Side-chain substitutions in a minibinder against a bacterial glutathione-specific gamma-glutamylcyclotransferase

A tryptophan was the only aromatic residue in the site examined on this bacterial glutathione-specific gamma-glutamylcyclotransferase. It lay among strands and loops rich in alanine, glycine and threonine. Every structure and binding outcome described here was computed, and none was measured.

Target sequence: MPTSPLWLFGYGSLIWRIDFPFEERRTAALGGWTRRFWQRSTDHRGTVAAPGRVVTLIPDAAAVCWGVAYRLPLENLDRTLADLDYREKNGYQRQSVTLETATGPLDGIAYVADEANPHFEQSSIEIMAPVIARAAGPSGANREYVFELEAALAALSQPDPHVTEVAHAVRTEVGGSTNRA

Starting minibinder sequence, 92 residues: MESKEEILEKILEVVKRFLRENGVSEEYISKNLRVRYRKEKNELRVSLELDKEDVDAPEMFAYLRSELPENFKIFVFPEDGKIYLNVVVNLS

The two are predicted to dock like this:
């Protein structure tokens, strides 16, 4: 059992979909990584037959990825981590990271799906936008994931240009369709 | 390639230049700018707390990003009426 605080970095749905215990929530940044919608979702925002797109982290020495840090309670920490590992089992691996906050660094973890993951799929925004506009799964429409992420980052005063561009492209897909979604 | 001291001097030069151009006094900078070296991570960190009315956070980020090497990580946190600047370099 760790005796020091352990922090969980949320850079995707963990920013607004909190189904785990936490003691503190802070705006945080992860340097050297950028956020990309390059992970197919077959279980939350899409299906096996019609996958959606959700975010993962990509190494980029000059980049900063904004999100939130949650301090996890030491009580039942092993169970909490097992539940998070299970939530992220479809390709995400737990990584140790240093998280930046206004008052200094924190040691924590982030869940990352790398290029070895079978659901990893690098694509242009032009390719992703129609997919995101159409896909849906048990957690809801894929487009709502993108819009919620955009709104969550705006609430942190840290808009992400990639998220903003993807959200705009998805809105254009929905608005240009003969189907009103 | 560059020593810790050379890296620190580069950070301080760029940060102080921006702050002076934005009317932040040298006295304030002297008293509040912090430099830390974390030996276990081989990490140099320069930090400064500013009032939100002293600088524009996006402008500060853009200036520092343009003047500092890509491997210098720059964090500007607008939080609770303050602006927190952290410039972080791994020296490995």
């Amino acid at each position: 059992m760790p005796t020091s605080p352990l922090w969980l970095f949320g850079y995707g749905s963990l920013i607004w979909r909190i189904d785990f215990p936490f003691e503190e929530r802070r705006t945080a940044a992860l340097g050297g990584w950028t956020r990309r919608f390059w992970q197919r979702s077959t279980d939350h925002r899409g299906t096996v037959a019609a996958p959606g797109r959700v975010v993962t982290l990509i190494p980029d020495a000059a980049a900063v990825c904004w999100g939130v840090a949650y301090r996890l309670p030491l009580e039942n920490l092993d169970r909490t981590l097992a539940d998070l590992d299970y939530r992220e089992k479809n390709g995400y691996q737990r990584q140790s990271v240093t998280l930046e906050t206004a008052t200094g660094p924190l040691d924590g973890i982030a869940y990352v799906a790398d290029e070895a993951n079978p659901h990893f799929e690098q694509s242009s925004i032009e390719i992703m936008a129609p997919v995101i506009a159409r896909a849906a799964g048990p957690s809801g429409a894929n487009r709502e994931y993108v819009f919620e992420l955009e709104a969550a980052l705006a609430a942190l005063s840290q808009p992400d240009p990639h998220v903003t561009e993807v959200a705009h492209a998805v809105r254009t897909e929905v608005g240009g369709s003969t189907n009103r979604a | 390639m560059e020593s810790k001291e050379e890296i620190l001097e580069k950070i301080l030069e760029v940060v102080k230049r921006f702050l002076r151009e934005n009317g932040v006094s040298e006295e304030y900078i002297s008293k509040n700018l912090r430099v830390r070296y974390r030996k276990e991570k081989n990490e140099l960190r320069v930090s400064l707390e500013l009032d939100k009315e002293d600088v524009d956070a996006p402008e500060m980020f853009a200036y520092l990003r343009s003047e500092l090497p890509e491997n210098f990580k720059i964090f500007v946190f607008p939080e609770d009426g303050k602006i927190y600047l952290n410039v972080v370099v791994n020296l490995s």

In the starting model, the binder's third strand lay across the site. Its F75 and F77 together covered target residues including A29, V64, W66 and E100, while R45 on the second strand formed a salt bridge with target E100. A script chose the substitutions, and each trial applied them to the incumbent, the best binder design up to that point.

Trial 1 made F77→I, replacing a ring that rested against target W66, E100, T101 and A102. Benchmarked against the incumbent, the variant ranked lower for predicted binding and was dropped. It could not be placed reliably on the target. Isoleucine is also hydrophobic, so the loss probably reflected shape, with a short, branched side chain covering less than a flat ring.

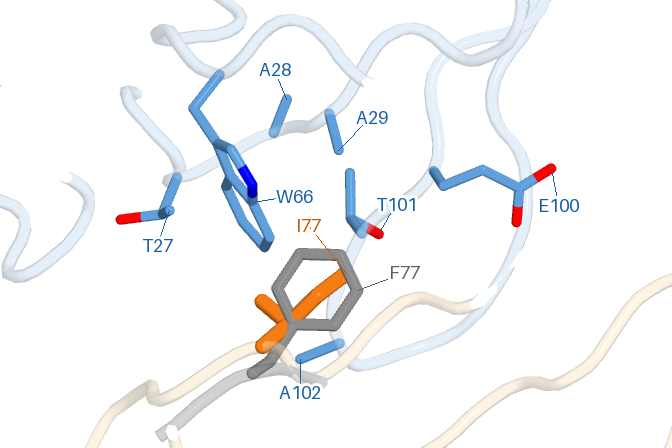
F77→I near target W66, E100, T101 and A102, with the old side chain in gray, the new one in orange and target residues in blue. Throughout, dashed lines are the polar contacts of just the one model drawn; the text goes by what most predictions agree on, which may be fewer bonds.

Trial 2 combined R65→Y, V76→M, F77→V and N86→H. Beside F77, V76 made a backbone hydrogen bond to target Q158. R65 on the third helix grazed target A62, and N86 on the fourth strand grazed target T101 and A102. Once these substitutions were introduced, the design was predicted to bind more weakly and was set aside. Its bound position was uncertain. Losing the F77 ring again was a plausible cause, though not an isolated one.

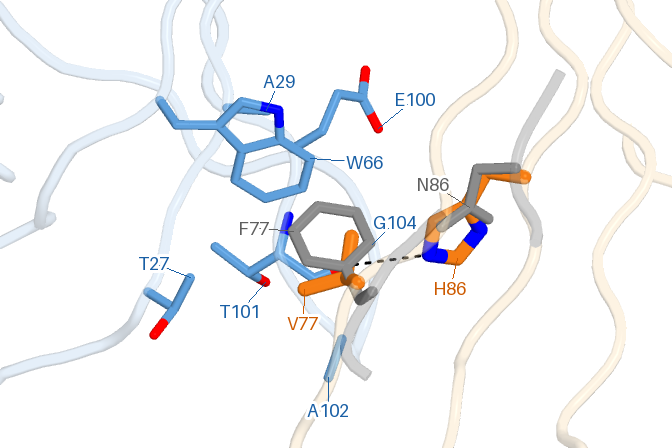
F77→V and N86→H near target W66, E100, T101 and A102.

Trial 3 introduced R45→V, E70→D, P78→E and Y84→Q. R45 paired with target E100 and leaned on P105, and the loop residue E70 met target A62. P78 brushed target S157 and Q158, while Y84 on the fourth strand rested on target A102. The computed binding call was a large loss, and the incumbent stayed. No dependable complex emerged. Removing both a salt bridge and an aromatic contact may have accounted for the result.

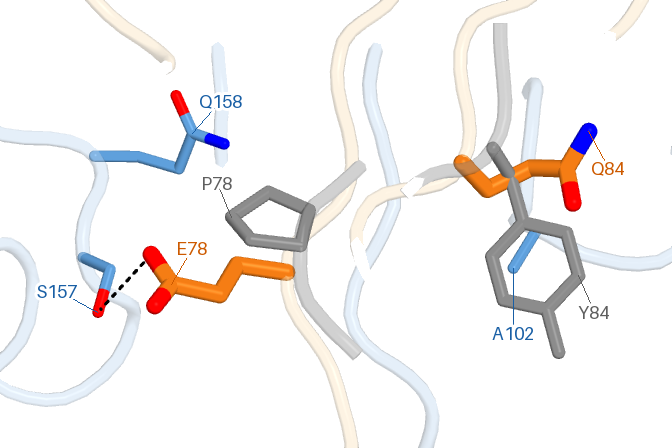
P78→E and Y84→Q with target A102, S157 and Q158.

Trial 4 made K73→H on the third strand, where lysine lay against target G31. Following this substitution, the complex showed greatly improved predicted binding, and the variant became the incumbent. Histidine kept the G31 contact and added a hydrogen bond to the backbone of target A61. Glycine and alanine leave the main chain accessible, and a compact polar ring probably suited that surface better than a flexible lysine.

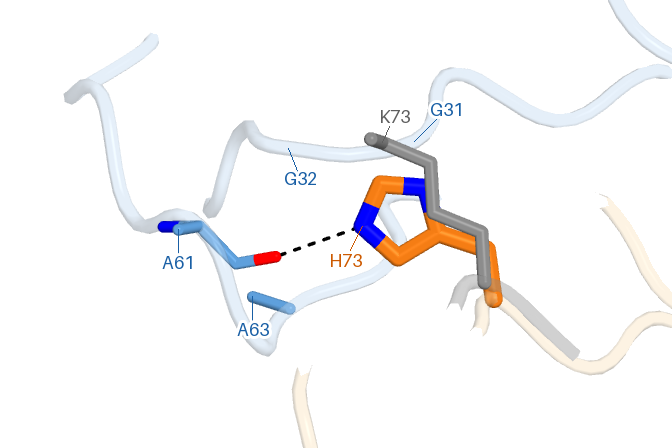
K73→H beside target G31, G32, A61 and A63.

Trial 5 combined F75→A, E79→R, Y84→E and V88→L. F75 covered target A29, V64 and E100, both E79 and Y84 met target A102, and V88 just reached target E100. Against the incumbent, the variant ranked far lower for predicted binding and was discarded. Modelling gave no trustworthy placement. The loss of nonpolar surface at binder positions 75 and 84 was a likely contributor, but the effects could not be separated.

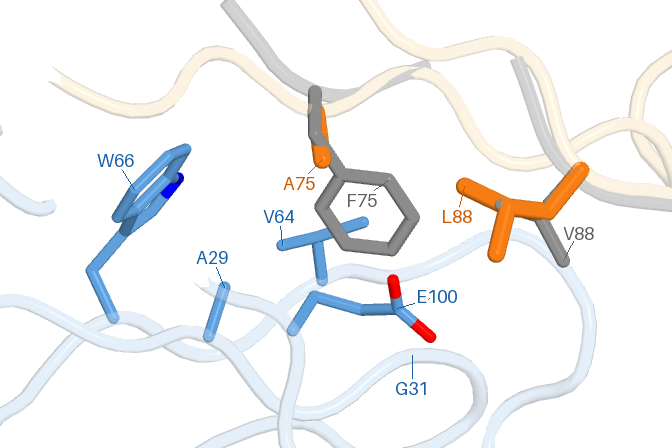
F75→A and V88→L, laid onto the earlier design's pose, near target A29, V64, W66 and E100.

Trial 6 tested Y84→F alone, removing the hydroxyl from the ring that touched target A102. With this substitution, the design was predicted to bind neither more tightly nor more weakly, so tyrosine was retained. Phenylalanine made the same contact, suggesting that the ring did the packing and the hydroxyl added little.

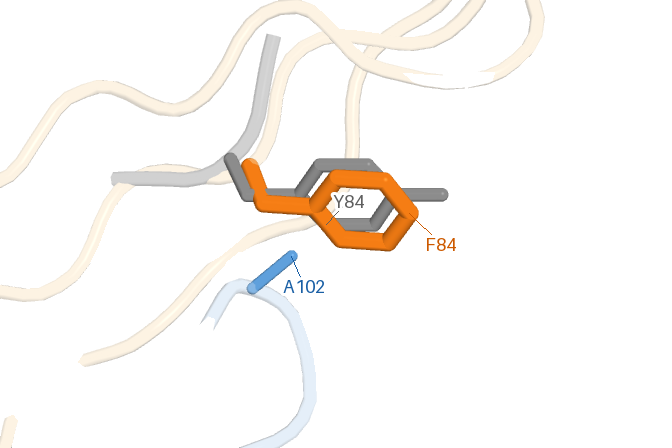
Y84→F beside target A102.

Trial 7 made H73→D, I74→M, F75→Y and P78→A, all on the third strand. H73 engaged target G31 and A61, F75 covered target A29, V64 and E100, and P78 skimmed target S157 and Q158. I74 had no stable partner. The predicted binding call was a large loss, and none was kept. Y75 preserved the earlier packing and also reached target W66, whereas D73, M74 and A78 made no lasting contact. Binder E43 no longer sat near the like charge of target E100, but any relief was evidently outweighed. The lost histidine contacts offered the simplest explanation, although a cost from the tyrosine hydroxyl or the other changes could not be excluded.

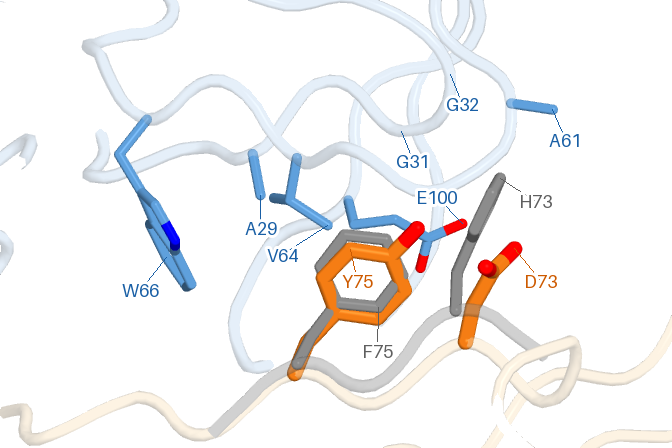
F75→Y and H73→D near target A29, G31, A61, V64, W66 and E100.

Trial 8 paired F75→D with F77→L, replacing the rings that flanked target E100. In this incumbent, F77 also reached target T27. Following these substitutions, modelled binding was severely impaired, and the pair was rejected. The arrangement of the complex was unresolved. Aspartate would have put a negative charge beside nonpolar residues and target E100, while leucine may have covered less of the surface around target W66.

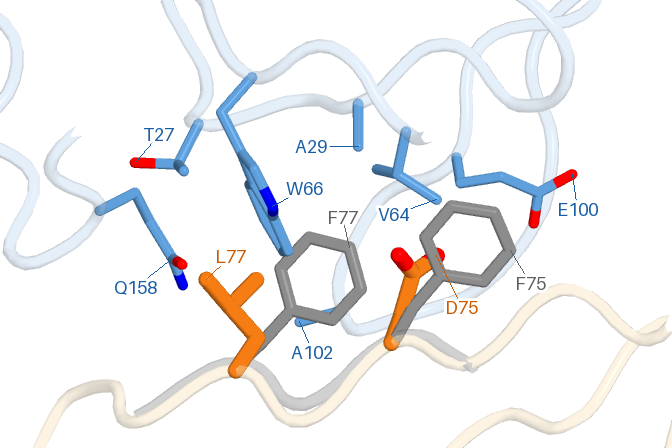
F77→L and F75→D, superimposed on the earlier design's pose, near target A29, V64, W66 and E100.

Trial 9 introduced E2→L, S30→E, E70→K and I74→V. Of the original residues, only E70 consistently touched the target, at A62. The variant ranked about level with the incumbent for predicted binding and was not adopted. K70 still lay against target A62, V74 grazed target V64, and the others remained without steady partners. Tolerance of the charge reversal suggested that the contact with this neutral alanine depended little on charge.

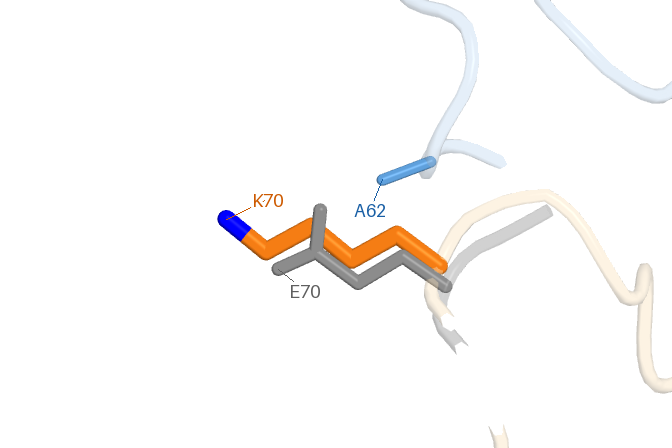
E70→K beside target A62.

Trial 10 combined R38→K, on the first strand against target P105, with F75→S, over target A29, V64 and E100. Once both were introduced, the design was expected to bind far more weakly, and the incumbent stood. No reliable binding geometry was found. Small, polar serine probably could not replace the ring's nonpolar packing, though the more conservative R38→K may also have contributed.

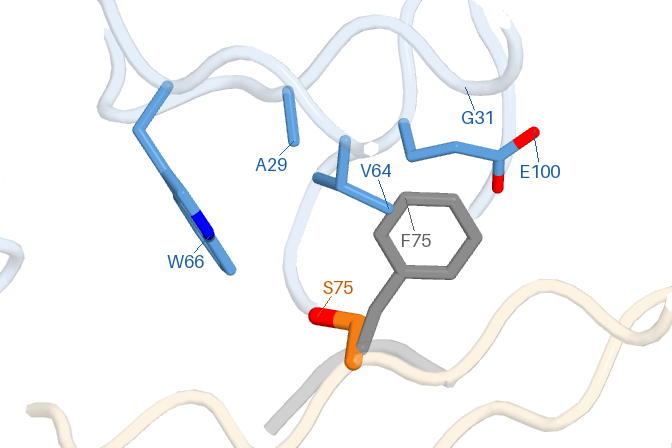
F75→S, laid onto the earlier design's pose, with target A29, G31, V64, W66 and E100.

Trial 11 paired F61→S, at a third-helix position with no persistent target contact, with Y84→F over target A102. The computed binding call was a gain, and both substitutions passed into the new incumbent. F84 kept the A102 contact, and S61 acquired none. Because Y84→F alone had been neutral in the same background, the gain pointed to F61→S or to the combination. The contacts did not explain it.

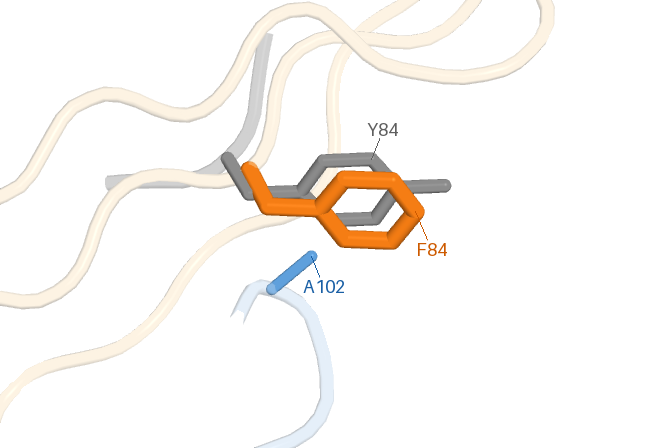
Y84→F next to target A102.

Trial 12 made R38→I, V76→A, F77→Q and E79→V. V76 held the backbone hydrogen bond to target Q158, and F77 spanned target T27, W66 and E100 through A102. R38 lightly touched target P105, as E79 did target R26, T27 and A102. Following these substitutions, the complex showed greatly impaired predicted binding, and the set was dropped. The binder had no well-defined position. Replacing the F77 ring with a polar amide was a likely cause, consistent with earlier losses involving that position.

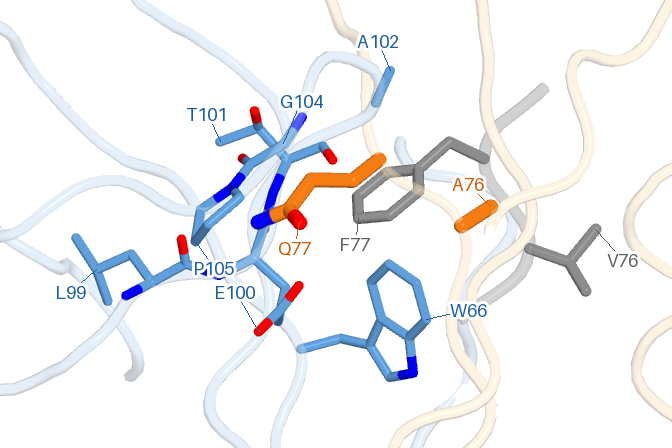
F77→Q and V76→A, overlaid on the earlier design's pose, near target W66, E100, T101 and A102.

Trial 13 combined H73→F, I74→M, V76→H and F84→R. H73 now touched target V64 as well as G31 and A61, and I74 brushed the same valine. V76 bonded to target Q158, and F84 rested on target A102. Benchmarked against the incumbent, the variant ranked far lower for predicted binding and was discarded. Its contacts could not be assigned with confidence. Phenylalanine cannot reproduce histidine's side-chain hydrogen bond, and arginine brought charge to a nonpolar contact, so either may have contributed.

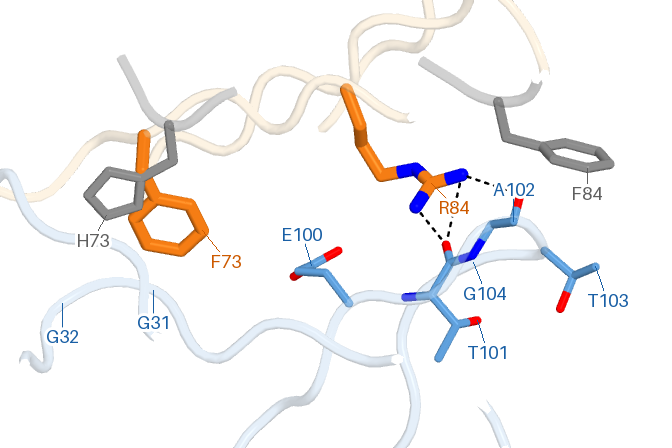
H73→F and F84→R near target G31, G32, T101 and A102.

Trial 14 paired H73→L with F77→I, altering the residues that engaged the target's A61 backbone and W66 patch, respectively. With both in place, the design was predicted to be a much weaker binder and was not kept. L73 retained only target G31, losing V64 and the hydrogen bond. I77 still met target W66, T101 and A102 but no longer T27 or E100. A new salt bridge between binder E79 and target R26 apparently could not offset the reduced contact at both positions.

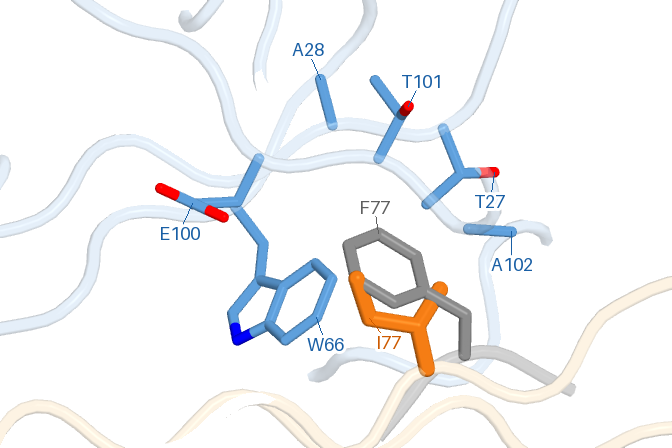
F77→I among target T27, W66, E100, T101 and A102.

Trial 15 introduced M60→F, H73→F, E79→K and F84→N. M60 on the third helix had no regular target partner, and H73 bonded to the target A61 backbone. E79 skimmed target R26, T27 and A102, and F84 covered that alanine. The predicted binding call was a large loss, leaving the incumbent in place. No credible bound model resulted. Possible causes included the missing histidine bond, the lost ring at position 84 and a positive charge brought near target R26.

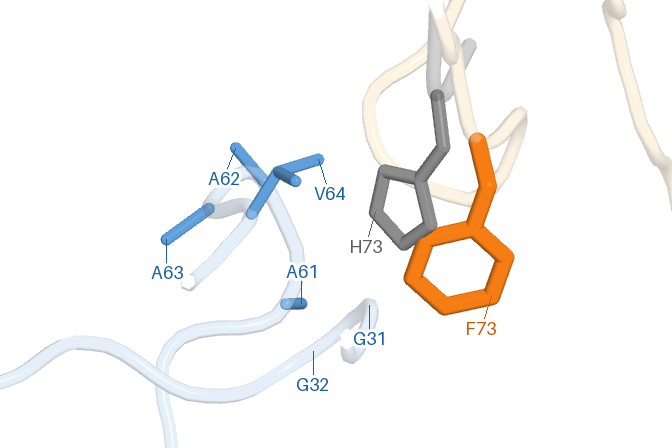
H73→F beside target G31, A61, A62 and V64.

Trial 16 made Y28→K on the second helix, where tyrosine had no sustained contact with the target. Following the substitution, modelled binding was essentially unchanged, and the incumbent was retained. Lysine also found no steady partner, as expected for a position outside the interface.

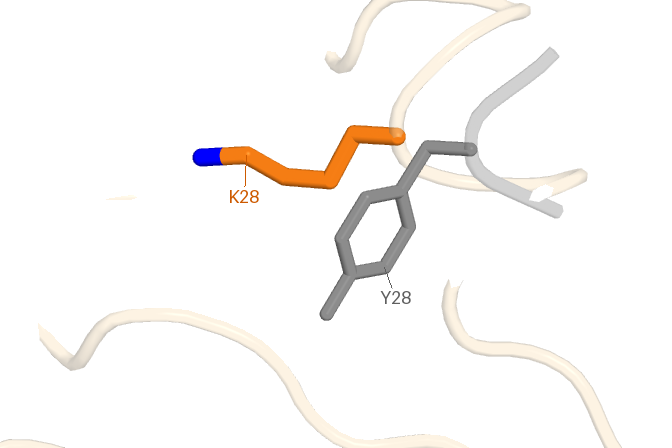
Y28→K, with no target residue close enough to be drawn.

Trial 17 tested F75→M alone. In this incumbent, the ring lay against target A29, V64, W66 and E100. The variant ranked about equally for predicted binding and was not carried forward. Methionine reached the same target residues. The position therefore appeared to need a sizeable nonpolar side chain rather than an aromatic one specifically, which fitted the losses in variants carrying alanine, aspartate or serine there.

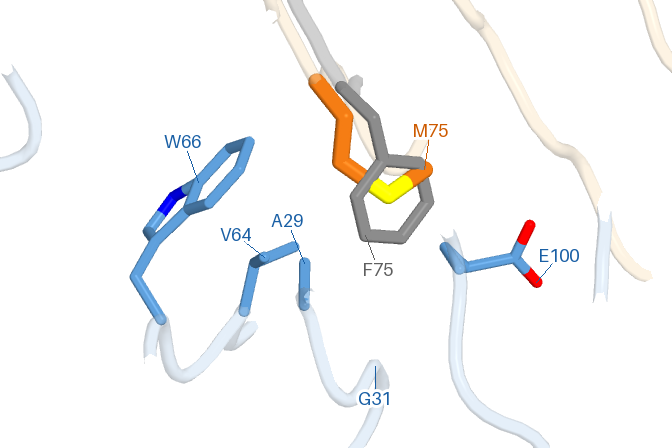
F75→M against target A29, G31, V64, W66 and E100.

Trial 18 combined V15→I, E70→K, F75→M and N86→R. V15 on the first helix had no stable target contact, E70 met target A62, and F75 covered the patch around target V64. N86 now hydrogen-bonded to the backbone of target T101. Once these substitutions were introduced, the design was predicted to bind more tightly and became the incumbent. R86 formed a salt bridge with target E100 and hydrogen bonds to the backbone of target T101 and A102. M75 kept the ring's contacts, K70 only grazed target A62, I15 gained no partner, and F77 lost its contact with target T27. Arginine was the most plausible source of the gain, since its charged tip can engage a carboxylate and backbone carbonyls together. F75→M and E70→K had each appeared in a neutral variant, but no trial isolated N86→R or V15→I.

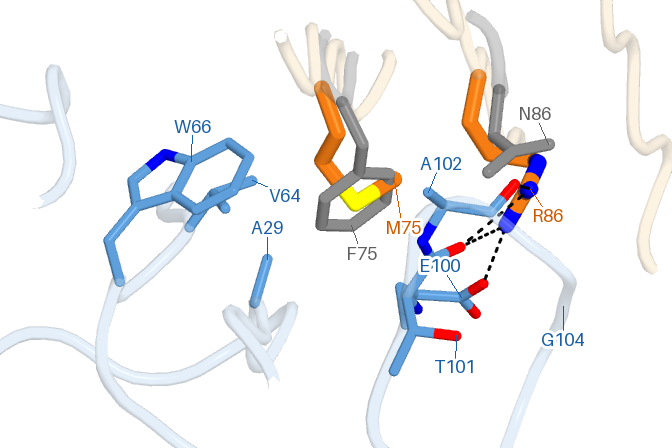
F75→M and N86→R near target V64, W66, E100, T101 and A102.

The trial 18 design was the best overall, carrying V15→I, F61→S, E70→K, K73→H, F75→M, Y84→F and N86→R. It ranked far above the starting design for predicted binding, and its interface was modelled with confidence.

Final minibinder sequence: MESKEEILEKILEVIKRFLRENGVSEEYISKNLRVRYRKEKNELRVSLELDKEDVDAPEMSAYLRSELPKNFHIMVFPEDGKIFLRVVVNLS

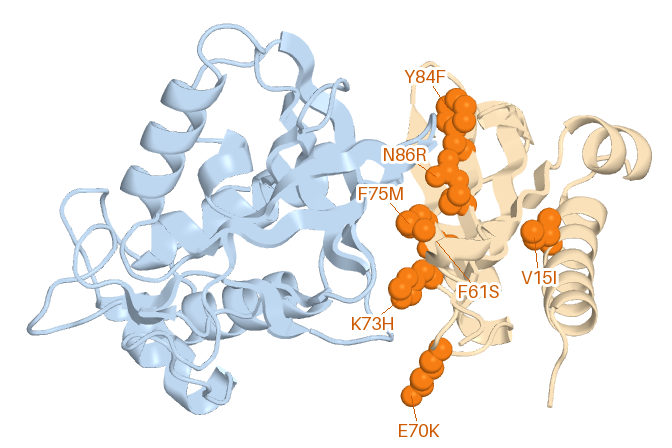
The whole final complex, with the target in pale blue, the binder in pale orange and side chains that differ from the start as orange spheres.

The predictions favored a binder whose third and fourth strands combined nonpolar packing with hydrogen bonds to the target's backbone. The clearest preferences, each supported by a single substitution, were histidine at binder position 73, bonded to target A61, and phenylalanine at 77, spread over target W66 and E100 through A102. Position 75 accepted phenylalanine or methionine over target A29 and V64, and position 84 accepted tyrosine or phenylalanine over target A102. In the best model, arginines at 45 and 86 paired with target E100, while K41 hydrogen-bonded to target T98 and V76 kept its backbone hydrogen bond to target Q158.

The predictions disfavored aliphatic or polar replacements at binder position 77, small or acidic residues at 75, acidic or purely hydrophobic residues at 73, and charged or amide side chains at 84. Most of that evidence came from combined substitutions, so these cautions were less certain for any one position than for the strand face as a whole.